# Shaping an Antibody Fv Against a Nematode Galectin

The target is a galectin from Caenorhabditis remanei, or possibly one domain of it.

Target sequence: MFLFFVFFSIFFEIHGKGISYPFSDNKLPRVVVLPQDNEKEPNTFIKEIDLEIGSEIQVVAYYSNRFELEILCSNVLACRPLHISIRPQEDAFVFNSMFQNGLFDIEERRKLVISKLSLFRFNIHIRENGYEVVLNDYWYKFYSHRMDFKLGTQFRVIGLVDVTEYAFFKTPE

Starting antibody Fv: VH: EVQLVESGGGLVKPGGSLKLSCAASGFRLYTYTMSWVRQSPEKRLEWVAEVRAFETKAYYPDTLTGRFTISRDNAKNTLYLEMTSLRSEDTAMYYCASLRSFKEYWGQGTLVTVSA VL: DIVMTQSPSSLAVSVGEKVTMSCRSSQSLLNEDGGINLLAWFQQKPGQSPKMLIYWASYRDSGVPDRFTGSGSGTDFTLTISSVQAEDLAVYYCKQFKKGQTFGGGTKLEIK

Co-folded model of the target and the binder:
Amino acid sequence: MFLFFVFFSIFFEIHGKGISYPFSDNKLPRVVVLPQDNEKEPNTFIKEIDLEIGSEIQVVAYYSNRFELEILCSNVLACRPLHISIRPQEDAFVFNSMFQNGLFDIEERRKLVISKLSLFRFNIHIRENGYEVVLNDYWYKFYSHRMDFKLGTQFRVIGLVDVTEYAFFKTPE
Amino acid sequence: EVQLVESGGGLVKPGGSLKLSCAASGFRLYTYTMSWVRQSPEKRLEWVAEVRAFETKAYYPDTLTGRFTISRDNAKNTLYLEMTSLRSEDTAMYYCASLRSFKEYWGQGTLVTVSA
Amino acid sequence: DIVMTQSPSSLAVSVGEKVTMSCRSSQSLLNEDGGINLLAWFQQKPGQSPKMLIYWASYRDSGVPDRFTGSGSGTDFTLTISSVQAEDLAVYYCKQFKKGQTFGGGTKLEIK
């Protein structure tokens, strides 16, 4: 039972069973994983961001079960300008925002198009009217701002997911 | 910075074969969608081959299936286009292109001339 | 099998003039959700490789001057240059990326 031997050429810190770890921008783990769900622990990946129109967030990852990509307000402002939930059991991407009262708004759902344990790349572009979300270069979704994106100070990837690459581009080239 | 440098073009007789290379720097080739695009002497652009990020499966337009093969060597960070049974209409500038999100980066091209 | 048709094939204008060129597809380029047009515009200056100007029909790539405007939806698309500059001498191509990749035949812009 073999998955993803193609990753052998990328050097990285050792990724142990059920251990989550943050990555530097230029150092990535390589993992050949045969998941046993009862031994996996959720991972948390957080980076500070300073968003402007034209900012871009890039994430390369693979997942074994449900996870989220989120833009978070500060610890004082418990809001999430962007919430993307990857739900394999519902066969869906679920886009939403959480307001300062801790409540989510109306969901925008799309059919799930990424397979478990396969690498994928999200690119999230900040535009004046919303987020342009690109997955694997050929899947696209626009998500209108439901609150001021400037409230977002952190980017988080959380769940049964391993982030292998991260980049943040504050201003357009 | 992203750089793509094509090589291996030249003059070849009809029915011949040629293998083009595209050396990539500034990024890991495996994490980008890579393609070959050719431009005829009449300046028409035609997509000829693609391999997507994280995949080994290749894609081709129906009109070129069977004669061209795209491949990549991730250890050398190099993309290849192997062309066989070349015809005069294959004469073109061959560009290597990379895609990340909506951004495309193109090399300078390598000229292939097919004539007797 | 999406066919892309550009018009005119060429035109010549003076610096400061407005230019409009057309790109038509044989099928709708809207994505499955209907919110995004899978069309890009490229500029190729003499002796150079093509360079992206516009993505998703109407969004300027970074560093592209405001005089370039993409518009249209579905099957009919337009690139407009509001006040042509000497450095805009180029061939302009549209490309669909909904099913494979197909380029239009190009519009050659010359400066009188």

The site lies mostly on β-strands and mixes charged residues (Glu56, Arg110, Arg121, Glu132) with aromatic ones (His125, Tyr138, Tyr140). Antibody residues carry H: or L: for the heavy or light chain and are numbered sequentially along each; unprefixed residues are the target's.

All structures and effects here are a model's predictions, plausible but unverified by experiment. Each candidate is compared with the baseline, the best design so far.

## 1. H:Lys103→Tyr

H:Lys103, in CDR-H3, only grazes Glu173. Following this mutation, the antibody is predicted to bind more tightly, and the candidate becomes the baseline. Tyrosine packs against His125 and hydrogen-bonds to Thr171, so its ring and hydroxyl probably engage a surface that lysine leaves unused.

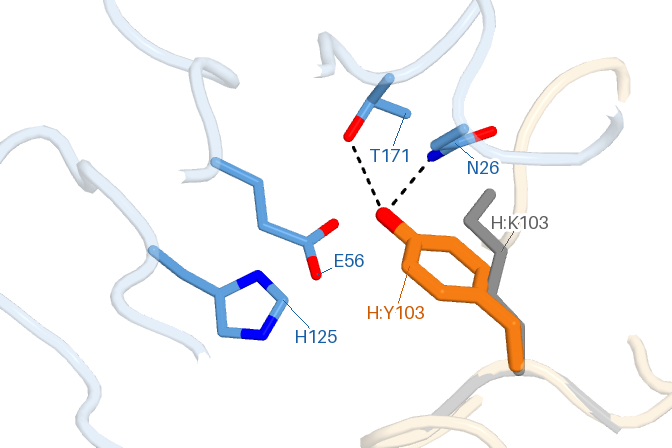
H:Lys103→Tyr near Asn26, Glu56, His125 and Thr171, with the old side chain gray, the new one orange and target residues blue. Each close-up shows one of several predicted models, with close polar atoms joined by dashes; the text follows the consensus of the predictions, so the two can differ.

## 2. L:Leu38→Ile

L:Leu38, in CDR-L1, rests against Tyr140. If it were isoleucine, predicted binding would be about the same, so the baseline stands. Isoleucine meets the same ring, suggesting that either branched hydrocarbon serves.

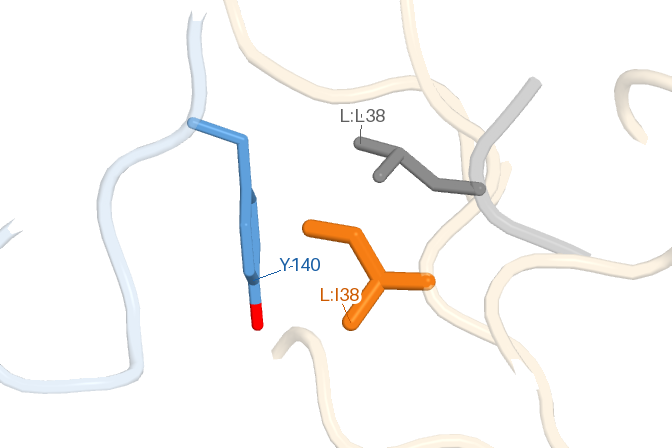
L:Leu38→Ile beside Tyr140.

## 3. H:Phe27→Leu and L:Phe97→His

H:Phe27, in CDR-H1, has no lasting target contact, while L:Phe97, in CDR-L3, packs against Tyr140. Relative to the baseline, the pair makes the modelled interaction stronger, and both are kept.

H:Leu27 also stays clear of the target. L:His97 hydrogen-bonds to Tyr138 and Tyr140, and both it and H:Glu50 pack against Tyr138. A polar ring may suit these tyrosines, though neither mutation is tested alone.

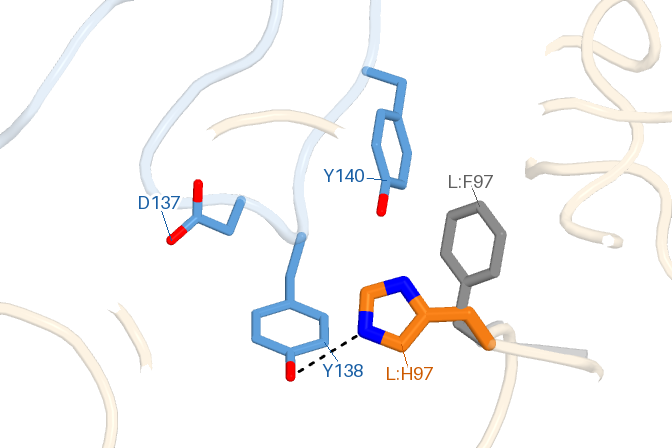
L:Phe97→His near Asp137, Tyr138 and Tyr140.

## 4. H:Tyr32→Lys

H:Tyr32, in CDR-H1, brushes Pro29 and Arg121. Honestly, the lysine mutant looks like a step backward in predicted binding, and it is dropped. Lysine finds no steady partner, and the antibody shifts. The ring may support the neighboring loops, or a positive charge may be unwelcome near Arg121.

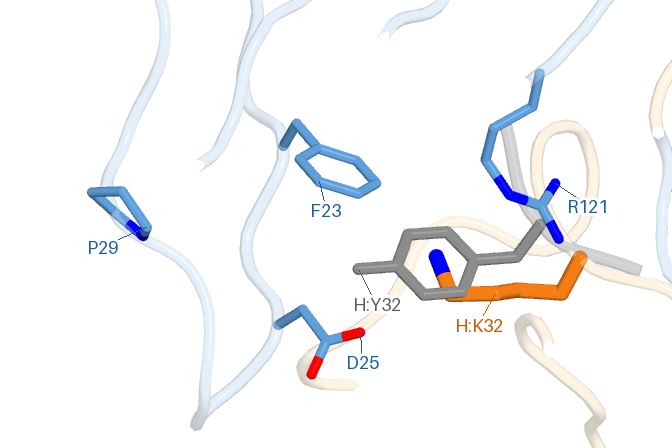
H:Tyr32→Lys near Phe23, Asp25, Pro29 and Arg121.

## 5. H:Arg100→Ala and H:Tyr103→Thr

In CDR-H3, H:Arg100 forms a salt bridge with Glu56, hydrogen-bonds to Gln58 and lies against Phe169. H:Tyr103, in this baseline, packs against and hydrogen-bonds to Asn26. Following these mutations, the antibody is expected to bind less tightly, so neither is kept.

Alanine just reaches Asp137, threonine holds no stable contact, and the antibody repositions. The shorter side chains probably cannot span the gap, but their separate costs are unknown.

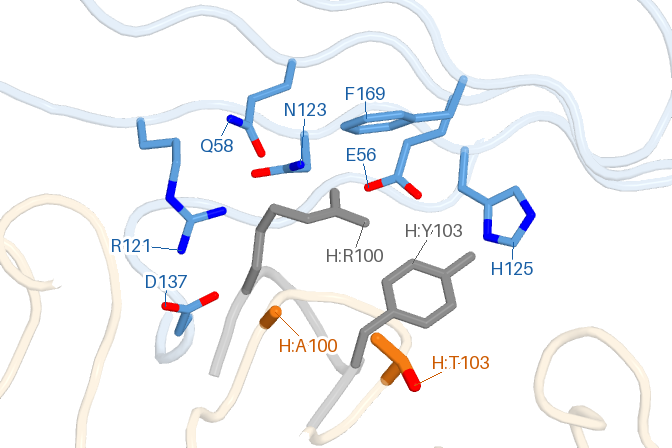
H:Arg100→Ala and H:Tyr103→Thr near Glu56, Gln58, Arg121, His125 and Phe169.

## 6. L:Tyr59→Arg and L:His97→Arg

L:Tyr59, in CDR-L2, packs against Arg127 and Glu132 and hydrogen-bonds to the latter; L:His97 hydrogen-bonds to Tyr138 and Tyr140. If both were arginine, computed binding would improve, making this the new baseline.

In the shifted pose, L:Arg59 forms a salt bridge with Glu132, while L:Arg97 keeps the packing and hydrogen bond with Tyr138. The charge pairing may help, but the gain cannot be assigned to either mutation.

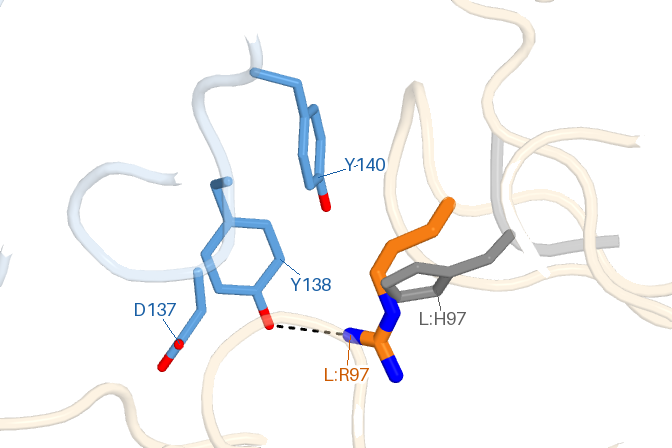
L:His97→Arg near Asp137, Tyr138 and Tyr140.

## 7. L:Trp56→Val

L:Trp56, in CDR-L2, covers Glu132, Val134 and Tyr140. Relative to the baseline, valine makes the predicted interaction stronger, and it is carried forward.

Valine itself makes no sustained contact. Instead, the antibody resettles and H:Phe102 takes over that same patch. Removing the bulky indole probably makes room for CDR-H3, showing how a residue with good contacts can still obstruct a neighbor.

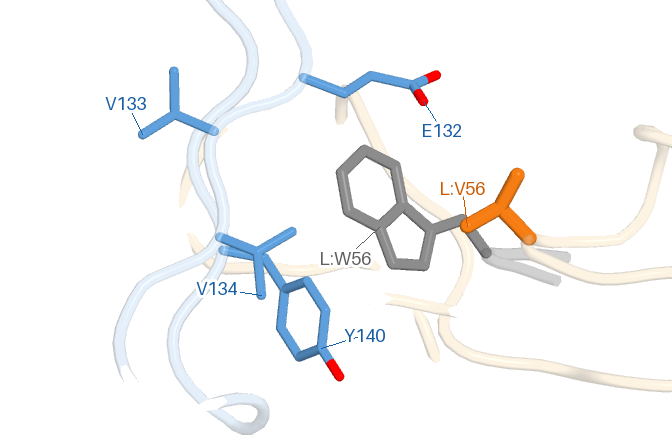
L:Trp56→Val near Glu132, Val133, Val134 and Tyr140.

## 8. H:Tyr103→Pro and L:Ser62→Leu

H:Tyr103 is back against His125, hydrogen-bonded to Thr171, and L:Ser62 in CDR-L2 skims Pro172. Honestly, this double mutant looks like a long step backward in the model, and it is discarded.

Leucine packs against Gly54 and Pro172, but proline has no steady contact, and the altered pose loses the H:Arg100 hydrogen bond to Gln58. Disruption of CDR-H3 may outweigh any added packing.

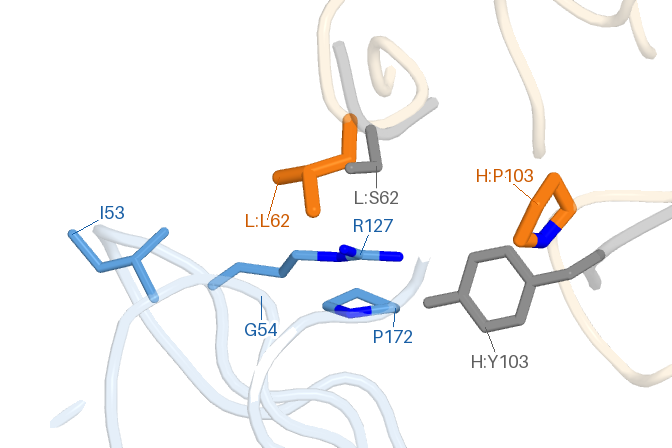
L:Ser62→Leu and H:Tyr103→Pro, with Ile53, Gly54, Arg127 and Pro172.

## 9. H:Tyr103→Pro

Here only H:Tyr103, the partner of His125 and Thr171, changes. Following this mutation, the antibody is predicted to bind far less tightly, and tyrosine stays.

Proline again lacks a partner, the pose moves, and H:Arg100 lets go of Gln58. Proline alone thus suffices for a large loss, probably because it both removes the aromatic contact and constrains the loop's backbone.

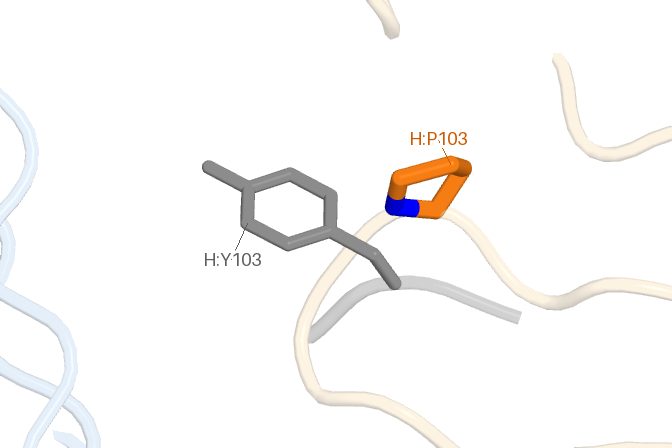
H:Tyr103→Pro, with no target residue near enough to draw.

## 10. H:Ser101→Lys

H:Ser101, in CDR-H3, sits against Asn123 and hydrogen-bonds to His125, while its backbone bonds to Asp137. If it were lysine, modelled binding would be severely compromised, so serine remains.

Lysine gains a salt bridge with Glu56 and keeps the backbone bond, but the His125 hydrogen bond disappears and the antibody shifts. This spot probably needs a small polar group, and Glu56 already has a partner in H:Arg100.

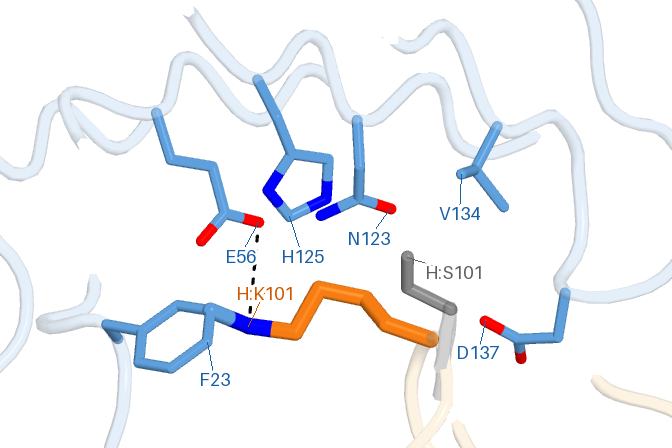
H:Ser101→Lys near Glu56, Asn123, His125, Val134 and Asp137.

## 11. L:Glu32→Ser and L:Arg59→Val

L:Glu32, in CDR-L1, forms a salt bridge with Arg110. L:Arg59 pairs with Glu132 but also lies against the like-charged Arg127. Relative to the baseline, these mutations leave the computed interaction neither stronger nor weaker, and they are not adopted.

Serine loses touch with Arg110, valine simply packs against Arg127, and H:Tyr103 gains a hydrogen bond to Glu56. The lost salt bridges may be worth little, or relief from repulsion may offset them.

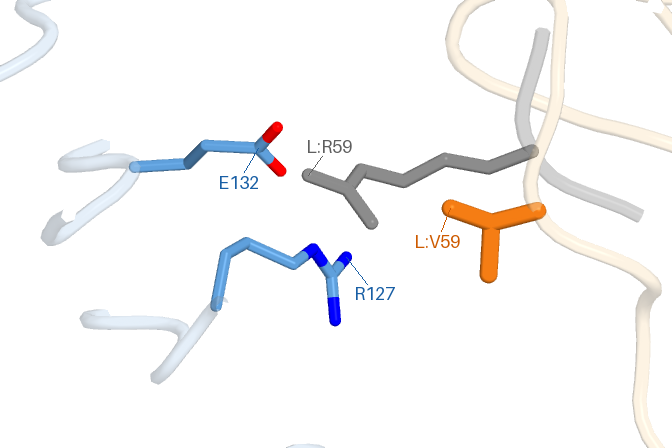
L:Arg59→Val beside Arg127 and Glu132.

## 12. H:Arg100→Val

H:Arg100 engages Glu56, Gln58 and Phe169. Honestly, the valine mutant looks like a setback for predicted affinity, and the baseline holds. Valine packs only against Arg121. H:Tyr103 picks up a hydrogen bond to Glu56, but that apparently cannot replace arginine's charge and reach.

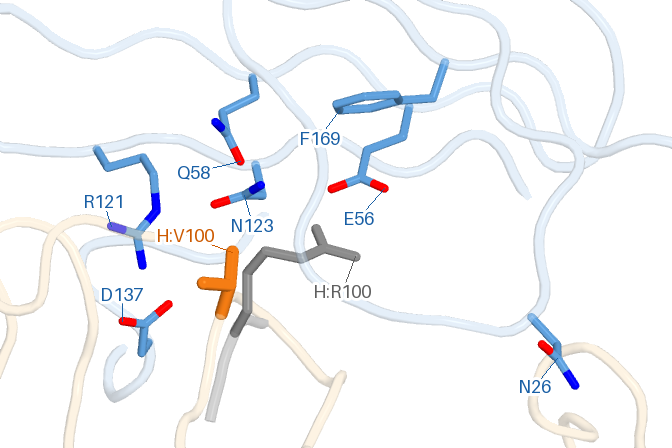
H:Arg100→Val near Glu56, Gln58, Arg121 and Phe169.

## 13. H:Arg100→His

Histidine now replaces the same arginine, the partner of Glu56, Gln58 and Phe169. Following this mutation, the antibody is expected to bind less tightly, so arginine is retained.

In a shifted pose, histidine hydrogen-bonds to Gln58 and packs against it and Leu28. Shorter and mostly neutral, it misses Glu56 and Phe169, suggesting that the Gln58 bond alone is insufficient.

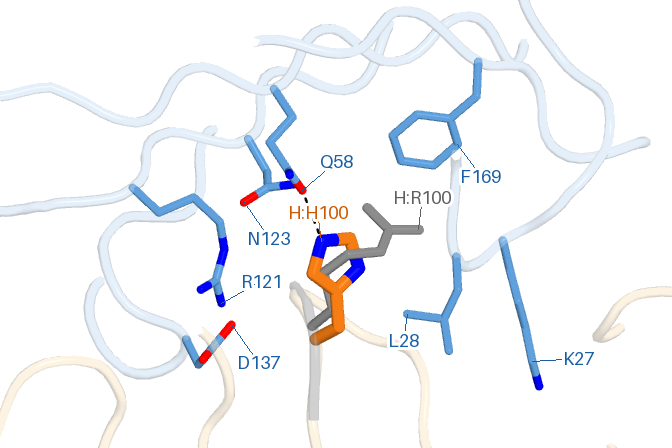
H:Arg100→His near Leu28, Gln58, Arg121 and Phe169.

## 14. H:Phe54→Ile and L:Asp33→Tyr

H:Phe54, in CDR-H2, nestles against Val60, Leu119, Phe120 and Arg121. L:Asp33, in CDR-L1, forms salt bridges with Arg110 and Lys141 and hydrogen-bonds to the Phe142 backbone. If both mutations were made, predicted binding would suffer greatly, and neither is kept.

Isoleucine retains the hydrophobic contacts but loses Arg121. Tyrosine trades the polar network for packing against Val113 and Trp139, and the antibody moves. Losing an acid beside a basic patch is a plausible cause, though isoleucine may contribute.

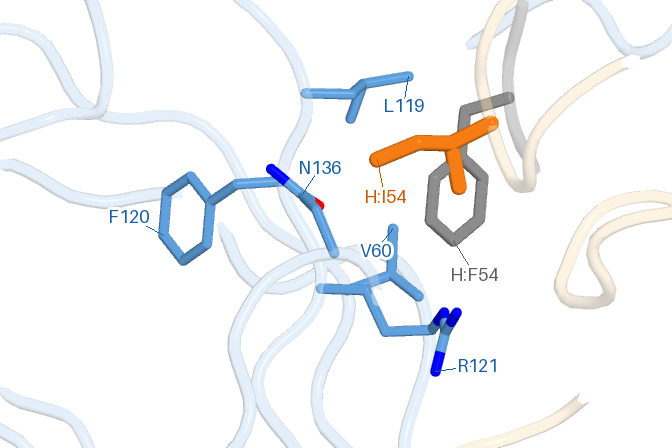
H:Phe54→Ile near Val60, Leu119, Phe120, Arg121 and Asn136.

## 15. H:Arg100→Ser

This candidate puts serine where H:Arg100 meets Glu56, Gln58 and Phe169. Relative to the baseline, it makes the modelled interaction much weaker, and it is set aside.

The pose changes, and serine only grazes Gln58, Arg121 and Asp137. Like the other replacements, it lacks arginine's length and charge, although the contacts do not fully explain why this loss is larger.

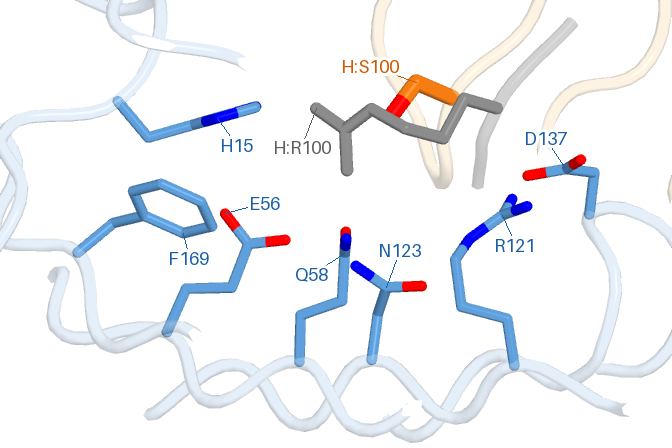
H:Arg100→Ser near Glu56, Gln58, Arg121, Asp137 and Phe169.

## What this target wants

The best design is candidate 7, carrying H:Phe27→Leu, H:Lys103→Tyr, L:Trp56→Val, L:Tyr59→Arg and L:Phe97→Arg. It is predicted to bind far better than the starting antibody, with a confidently modelled interface.

Final antibody Fv: VH: EVQLVESGGGLVKPGGSLKLSCAASGLRLYTYTMSWVRQSPEKRLEWVAEVRAFETKAYYPDTLTGRFTISRDNAKNTLYLEMTSLRSEDTAMYYCASLRSFYEYWGQGTLVTVSA VL: DIVMTQSPSSLAVSVGEKVTMSCRSSQSLLNEDGGINLLAWFQQKPGQSPKMLIYVASRRDSGVPDRFTGSGSGTDFTLTISSVQAEDLAVYYCKQRKKGQTFGGGTKLEIK

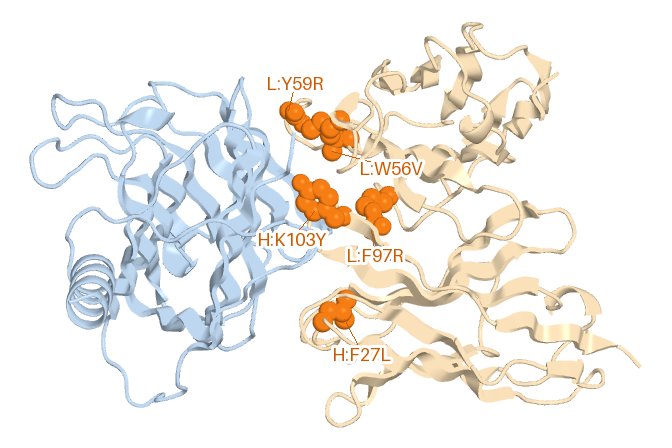
The final complex, with the target pale blue, the antibody pale orange and side chains that differ from the start as orange spheres.

The predictions favor an interface centered on CDR-H3: long, positive H:Arg100 for Glu56 and Gln58, small, polar H:Ser101 for His125, and aromatic H:Tyr103 for His125 and Thr171. A compact L:Val56 appears to let H:Phe102 cover Val134 and Tyr140.

Around this core, they favor keeping aromatic H:Phe54 on the Val60 and Leu119 patch, acidic L:Asp33 by Arg110 and Lys141, and a hydrogen-bond donor at L:97 for Tyr138, although these positions were changed only in pairs. L:38 accepts leucine or isoleucine, and the charges of L:Glu32 and L:Arg59 seem dispensable when removed together.

The predictions argue against shortening H:Arg100, placing lysine at H:32 or H:101, putting proline at H:103, and crowding CDR-H3 with tryptophan at L:56.